Substitutions in a nanobody against Chlorovirus mRNA 5'-phosphatase

The target is the mRNA 5'-phosphatase of Chlorovirus.

Target sequence: MEGQLKNLLLNNDFRKVELEFRIGEMDGNRFVSSLRKVVWNQMKGKMKEAPEEQTIIDKYVGNGNKGVSTRFVATLDGNEFWEQKKKIDNTTVPSGKFAMRTSLTLEEKSTAPPPGTPIITSNSQFTMQRKKARTSYRMGPWRVDFTRVEQIPDNSDTEETYEVEVELVDVGIFFEKEIEQVLHEGKKIVDMLVSDITY

Starting nanobody, numbered sequentially along the chain: EVQLLESGGGLVQPGGSLRLSCAASGFTFSKAGMSWVRQAPGKGPEWVSGINYNGNSTYYAASVKGRFTISRDNSKNTLYLQMNSLRAEDTAVYYCARIDPTTTDLNKWPRGQGTLVTVSS

Folding the sequences together gives this model.
């Protein structure tokens, strides 16, 4: 993870690099990012920082490239943009009763559809839509996101999923701290969230 | 109170070299990330290069990688940019900037008045 993050920062505009931890469970050898609502609420209840609420709608399009996602993003406060994410690396490790997935992606935002995006003439041409109710907590250069998600079309039998993410938002911190320190700080937030959870 | 003073710009022919310097004061230089940002006439700011607080990690925009070298001397509070194999598209005002880790908006990073580099035959 450290070596791949360093290479990503060396070979790209650092402002496009996304570092994120997700808390989930293992289903066999598959990482599942949805948590039971009672667990999600217990983790959320540990946050001491002031919350920020947001409603987000993501509409996904097919682009034929494995490991690349393209979506149209709209927020309730009126922001709209296109976003393309390229998956660079994922590492999943145990964390208490849970699993922690560390994700490295390259992210590009634009006001116009990225090159290769199909022409969209109706809502039915999106492959998936996710409606998100997000509560965010700022912890220094990190943001902890608690997200309730309604997915359309539903690829499971559940109406909603509950996600917890720890994202590095102040990416310039790599100019002031070693990569190892930054990764350790993010892991400490995850360790706090997963500790002493009961069902 | 952040003060950054760039120098070393000038007129140079294509293929030539220049070395820019930046004198820093008003903050703890050895704890700050530093950057060069350039602005060509009629264009927005472009990130060129960055260097971490102790100089162990250097970063470059694709357009300058392999031609430009960023360095720092923390004992002299000085940032440098060695520019080699200069091209007409490198013509711009070059700014020394302190990286603000809380924003990616280049206009919000403290910077100096800049030094002009003109690459023309």
């Amino acid at each position: 993870m450290e070596g791949q993050l360093k290479n990503l920062l060396l070979n790209n505009d650092f402002r496009k690099v996304e570092l994120e931890f997700r808390i989930g469970e293992m289903d066999g050898n598959r990482f599942v990012s949805s948590l039971r609502k009672v667990v999600w609420n217990q983790m959320k209840g540990k946050m001491k920082e002031a919350p920020e609420e947001q409603t987000i709608i993501d509409k996904y399009v097919g682009n034929g490239n494995k490991g690349v996602s393209t979506r149209f993003v709209a927020t309730l406060d009126g922001n709209e943009f296109w976003e393309q994410k390229k998956k660079i690396d994922n590492t999943t490790v145990p964390s208490g009763k849970f699993a922690m997935r560390t994700s490295l992606t390259l992210e590009e935002k634009s006001t116009a559809p990225p090159p290769g995006t199909p022409i969209i003439t109706s809502n039915s041409q999106f492959t998936m839509q996710r409606k998100k109710a997000r509560t965010s907590y700022r912890m220094g250069p990190w943001r902890v996101d608690f997200t309730r998600v309604e997915q359309i079309p539903d690829n499971s039998d559940t109406e909603e999923t509950y996600e917890v993410e720890v994202e590095l938002v102040d990416v310039g911190i790599f100019f002031e701290k070693e990569i190892e320190q930054v990764l350790h700080e993010g892991k400490k937030i995850v360790d706090m969230l997963v500790s002493d959870i009961t069902y | 109170e952040v003060q950054l003073l760039e120098s070393g710009g000038g007129l140079v022919q294509p293929g030539g070299s220049l070395r820019l310097s930046c004198a820093a004061s008003g903050f703890t230089f050895s704890k700050a990330g530093m950057s060069w940002v350039r602005q060509a006439p009629g264009k927005g700011p472009e990130w060129v290069s960055g260097i971490n607080y102790n100089g162990n990690s250097t970063y470059y925009a694709a357009s300058v990688k392999g031609r430009f070298t960023i360095s720092r001397d923390n004992s002299k509070n000085t940032l440098y940019l060695q520019m080699n194999s200069l091209r007409a598209e490198d013509t711009a005002v070059y700014y020394c900037a302190r990286i603000d880790p809380t924003t990616t908006d280049l206009n919000k990073w403290p910077r100096g008045q800049g030094t002009l580099v003109t690459v023309s035959s």

All structures and binding outcomes here are computed predictions, untested by experiment.

What does G50S/Y53F/T104N, in the binder's CDR2 and CDR3, do to the starting design?

Result: Predicted binding is greatly reduced. S50 lies against target F175, which glycine only grazed. F53 keeps the backbone hydrogen bond to target F175 but, lacking a hydroxyl, loses the bond to E178. N104 retains little of threonine's contact with target R15. Either loss could matter, and the starting design remains the working design.

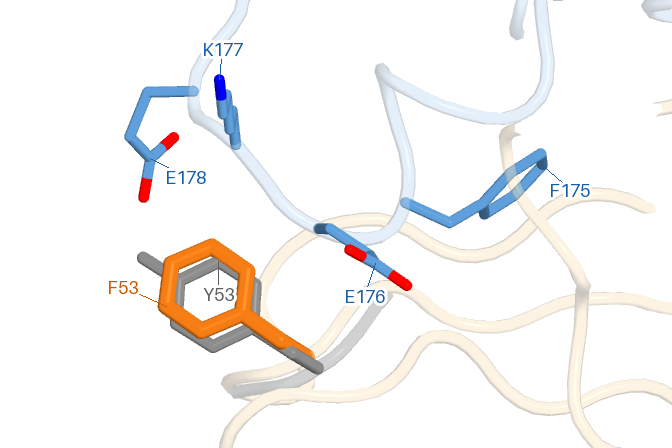
Binder Y53F is shown with target F175, E176, K177 and E178, with the old side chain gray, the new one orange and target residues blue. Only one of the repeated predictions is pictured each time, with dashes for its possible hydrogen bonds; the text goes by what most predictions agree on, which may be fewer bonds.

How does N52M/T102D, in the same two loops, fare?

Result: Predicted affinity decreases. M52 reaches beyond target F175 to K177 and E178, but binder Y53 and N54 lose their hydrogen bonds to E178, and binder P101 leaves target G172. D102 only brushes target R138 and D170, whereas threonine rested on D170, so repulsion between the two acids may contribute.

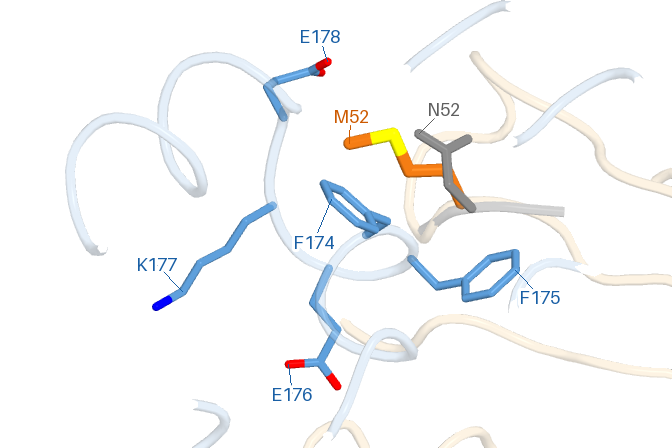
Binder N52M is shown with target residues F174 to E178.

What follows from G33Y/I51F/P101T, one substitution in each CDR?

Result: Predicted affinity decreases sharply, and the binder cannot be placed reliably. In the working design, G33 and I51 just reach target F175, while P101 sits against target G172, I173 and E176. Crowding by the new rings and loss of the rigid proline are both plausible causes.

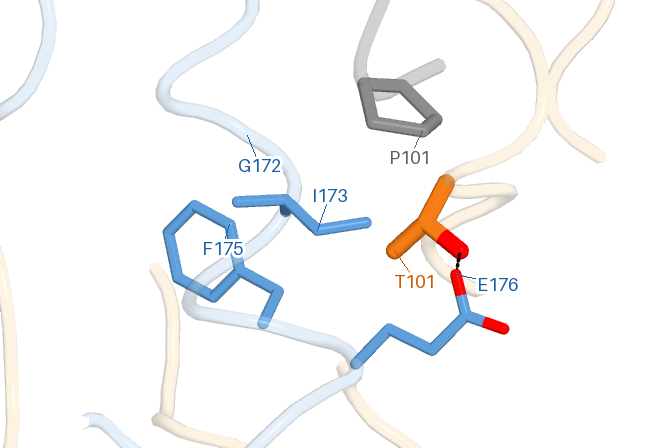
Binder P101T is shown with target G172, I173, F175 and E176.

How does G33V/Y59W/T102R, which enlarges a residue in each CDR, compare?

Result: Predicted binding is much reduced, with no dependable model of the complex. Binder Y59 normally covers the hydrophobic target residues L9, L10 and F175, where tryptophan may fit poorly. Added bulk at binder position 33, near target F175, or at 102, near target D170, could also be responsible.

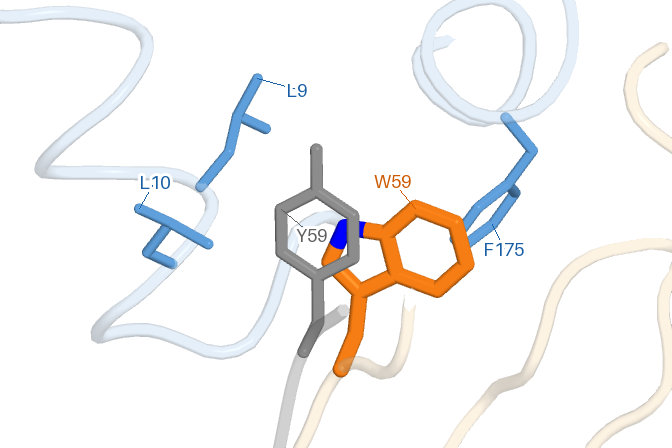
Binder Y59W is shown with target L9, L10 and F175.

What happens with T58W/I99E, in CDR2 and CDR3?

Result: There is a large decrease in predicted affinity, and the binding geometry becomes uncertain. Binder T58 only skims target L10, but I99 presses against target F175. Putting a charge against that ring is probably costly, though the tryptophan may share the blame.

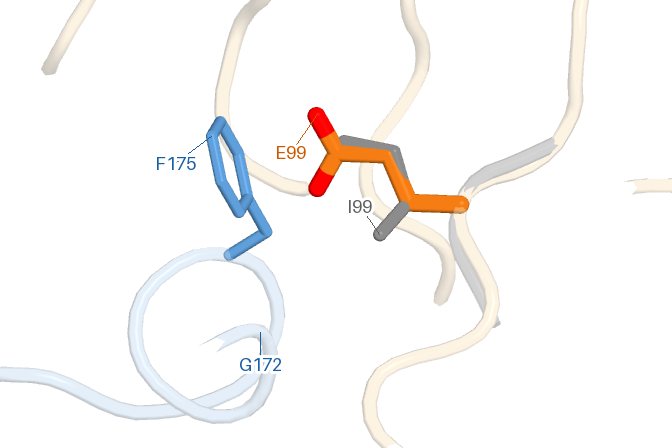
Binder I99E, overlaid on the earlier design's pose, is shown with target G172 and F175.

What is the effect of Y53R/T104S/L106I, again in CDR2 and CDR3?

Result: Predicted binding is strongly reduced, and the new contacts cannot be trusted. The variant replaces the tyrosine that engages target F175, E176 and E178, along with two residues beside target R15, so the trouble could lie at either site.

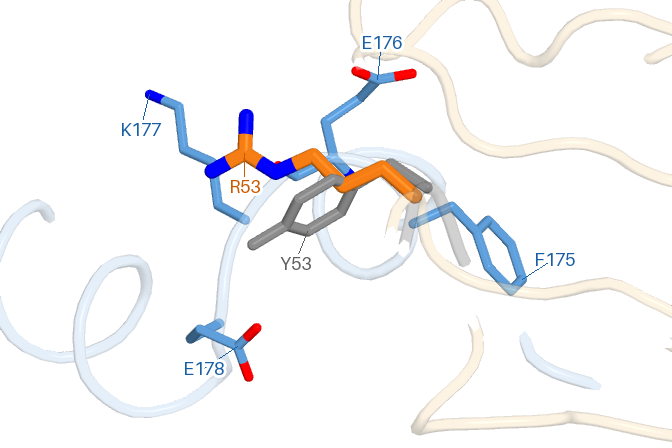
Binder Y53R is shown with target residues F175 to E178.

How does the binder respond to Y59F/P101S, in those same loops?

Result: Predicted affinity decreases steeply, and no convincing complex emerges. F59 removes only a hydroxyl from the ring that covered target L9, L10 and F175. S101 puts a flexible, polar residue where proline met target G172, I173 and E176. The latter is the bigger chemical change, but the effects are not separated.

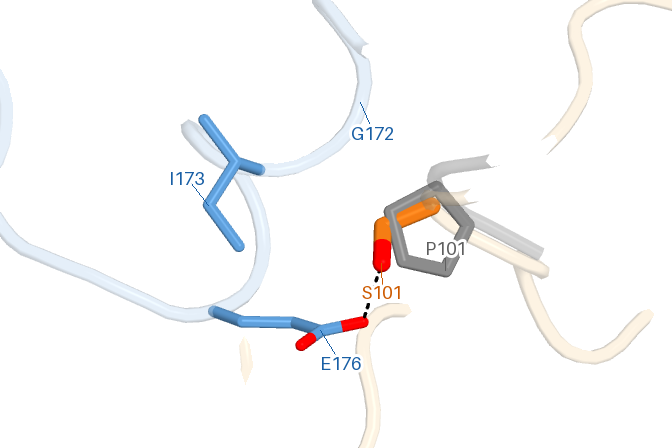
Binder P101S is shown with target G172, I173 and E176.

What does N54R/T102S, lengthening a CDR2 side chain and trimming one in CDR3, bring?

Result: Predicted binding is improved. The hydrogen bond from binder N54 to target E178 becomes a salt bridge from R54, while S102 has less contact with target D170 than threonine had. Pairing opposite charges is a likely benefit, although neither substitution is tested alone. Both enter the working design.

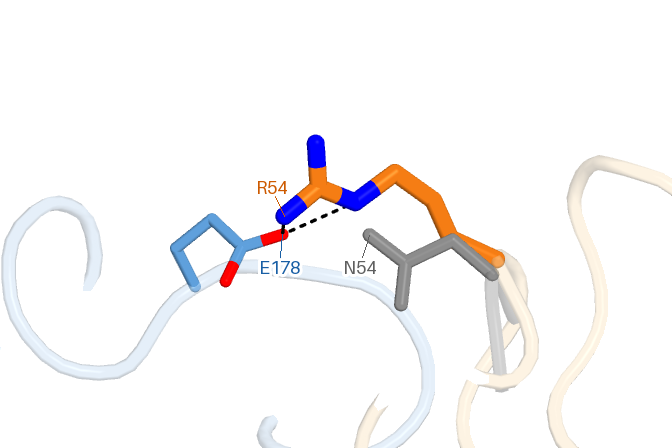
Binder N54R is shown with target E178.

How does G50F/Y53R, entirely in CDR2, affect this new working design?

Result: Predicted binding is greatly reduced, leaving the binder's position unresolved. Phenylalanine may not fit where binder G50 approaches target F175. Arginine also replaces a tyrosine that lay against target E176 and K177 and hydrogen-bonded to E178.

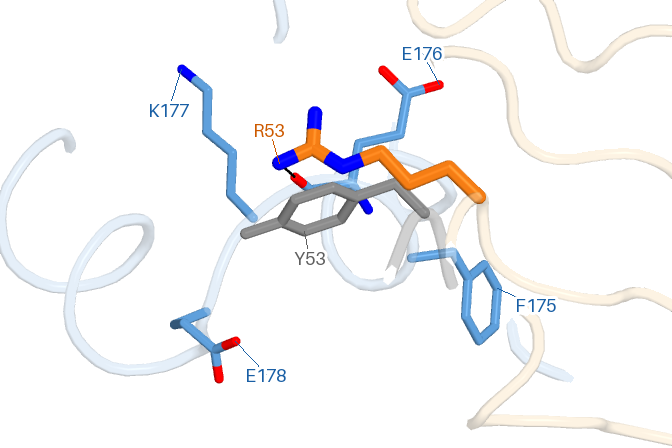
Binder Y53R is shown beside target F175, E176, K177 and E178.

What comes of K31H/P101R, in CDR1 and CDR3?

Result: Predicted affinity decreases markedly, without a reliable bound structure. Binder K31 has only a glancing contact with target E176, whereas P101 fits closely against target G172, I173 and E176. A long, charged arginine may be hard to accommodate there.

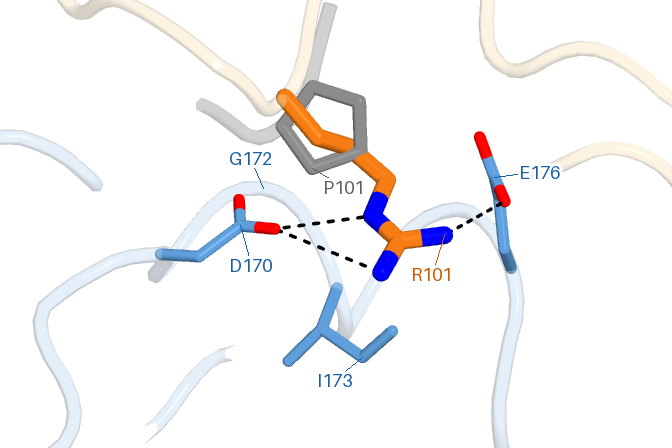
Binder P101R is shown with target D170, G172, I173 and E176.

What happens when G50K/Y53R adds two positive charges to CDR2?

Result: Predicted binding is severely reduced, and the model finds no clear placement. Lysine may bury a charge beside target F175, where glycine took up little room, and the tyrosine's ring is again removed. Nearby target acids E176 and E178 evidently do not make every positive charge useful.

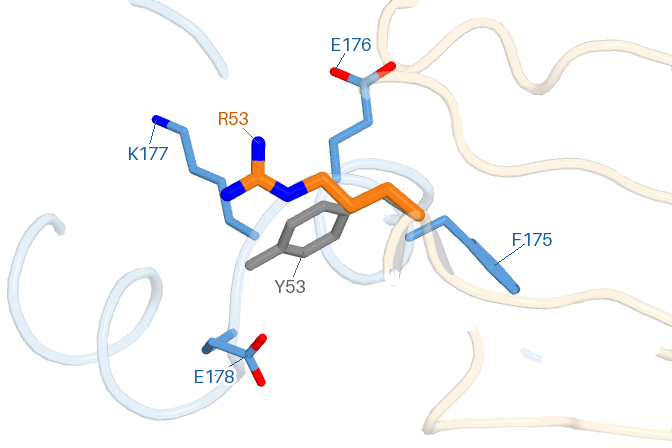
Binder Y53R, overlaid on the earlier design's pose, is shown with target residues F175 to E178.

How does N52H/D100I, in CDR2 and CDR3, perform?

Result: Predicted affinity increases. H52 keeps asparagine's contact with target F175, adds one with K177 and hydrogen-bonds to that residue's backbone. Binder position 100 has no steady target contact before or after, but neighbouring P101 gains a backbone hydrogen bond with target G172, perhaps through a shift in the loop. These gains appear to outweigh the lost bond from binder Y53 to target E178. Both substitutions are carried forward.

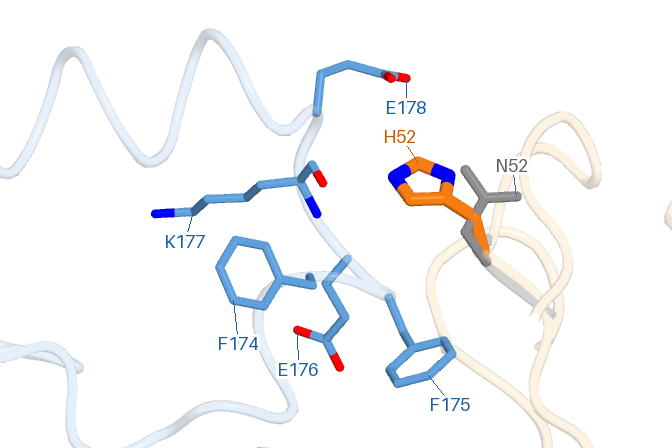
Binder N52H is shown with target residues F174 to E178.

What does Y53I/T58Q/K108G, across CDR2 and CDR3, change?

Result: Predicted binding is improved. Like tyrosine, I53 bonds to the backbone of target F175 and rests on E176. Q58 still only skims target L10, and binder position 108 has no steady contact either way. Binder H52 now also meets target E176, but the contacts explain little of the gain. All three substitutions join the working design.

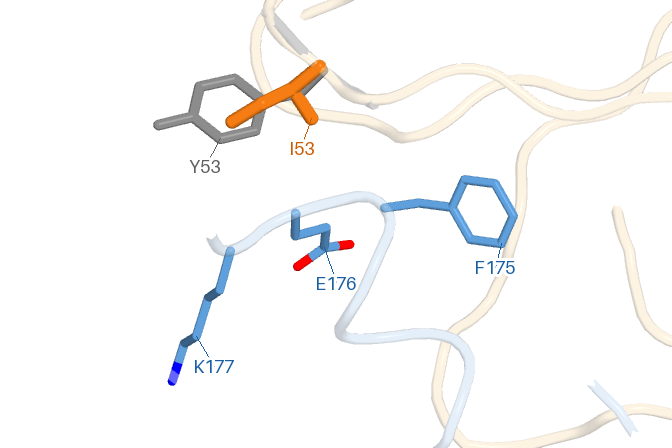
Binder Y53I is shown with target F175, E176 and K177.

What if P101A/S102F redistributes bulk within CDR3?

Result: Predicted affinity decreases substantially. A101 still touches target I173 but loses proline's packing and backbone hydrogen bond with G172, and binder H52 no longer lies against target K177. F102 makes fuller contact with target D170 than serine did, apparently without compensating.

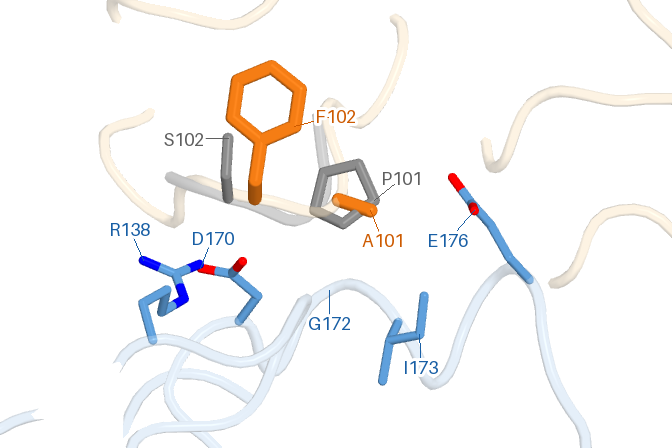
Binder P101A/S102F is shown with target R138, D170, G172, I173 and E176.

How does K31R/S102G, in CDR1 and CDR3, compare with the working design?

Result: Predicted binding is reduced. R31 and G102 keep the faint contacts with target E176 and D170, respectively, yet binder P101 loses its backbone hydrogen bond with target G172. Glycine may loosen the loop next to the proline.

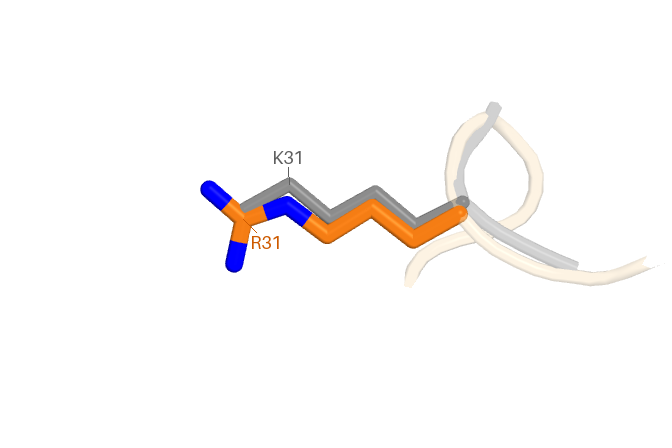
Binder K31R is shown, with no target residue near enough to draw.

The best design carries N52H/Y53I/N54R/T58Q/D100I/T102S/K108G, and its predicted binding is greatly improved over the start.

Final sequence: EVQLLESGGGLVQPGGSLRLSCAASGFTFSKAGMSWVRQAPGKGPEWVSGIHIRGNSQYYAASVKGRFTISRDNSKNTLYLQMNSLRAEDTAVYYCARIIPSTTDLNGWPRGQGTLVTVSS

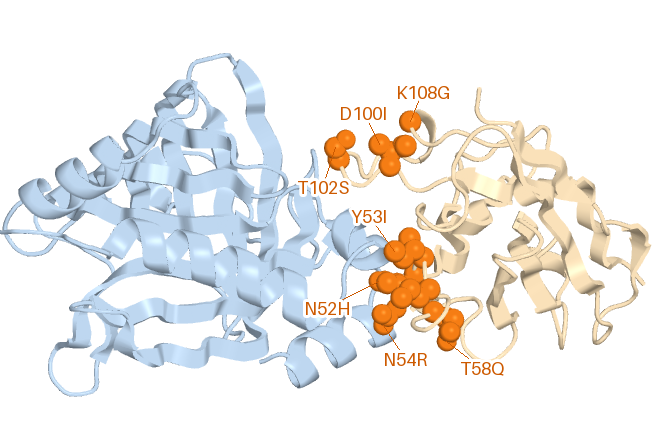
The final complex is shown with the target pale blue, the binder pale orange and side chains that differ from the start as orange spheres.

The predictions favor a binder that surrounds target F175 with hydrophobic and aromatic side chains: I99, H52 and Y59, the last also covering target L9 and L10. Backbone hydrogen bonds join binder I53 to target F175 and binder P101 to target G172. Position 53 needs no aromatic ring, while every variant replacing P101 fares far worse. Polar partners suit the adjoining target loop, with binder H52 bonding to the K177 backbone, and binder R54 and N56 engaging E178.

Other contacts persist without being tested: binder W47 and W109 against target F14, and binder K65 bonding to target L10 and N11. Binder T104 also stays against target R15. The predictions disfavor variants with larger residues at binder G33 or G50, arginine at 53, an acid at 99 or a replacement for Y59, though each was tried only alongside other substitutions.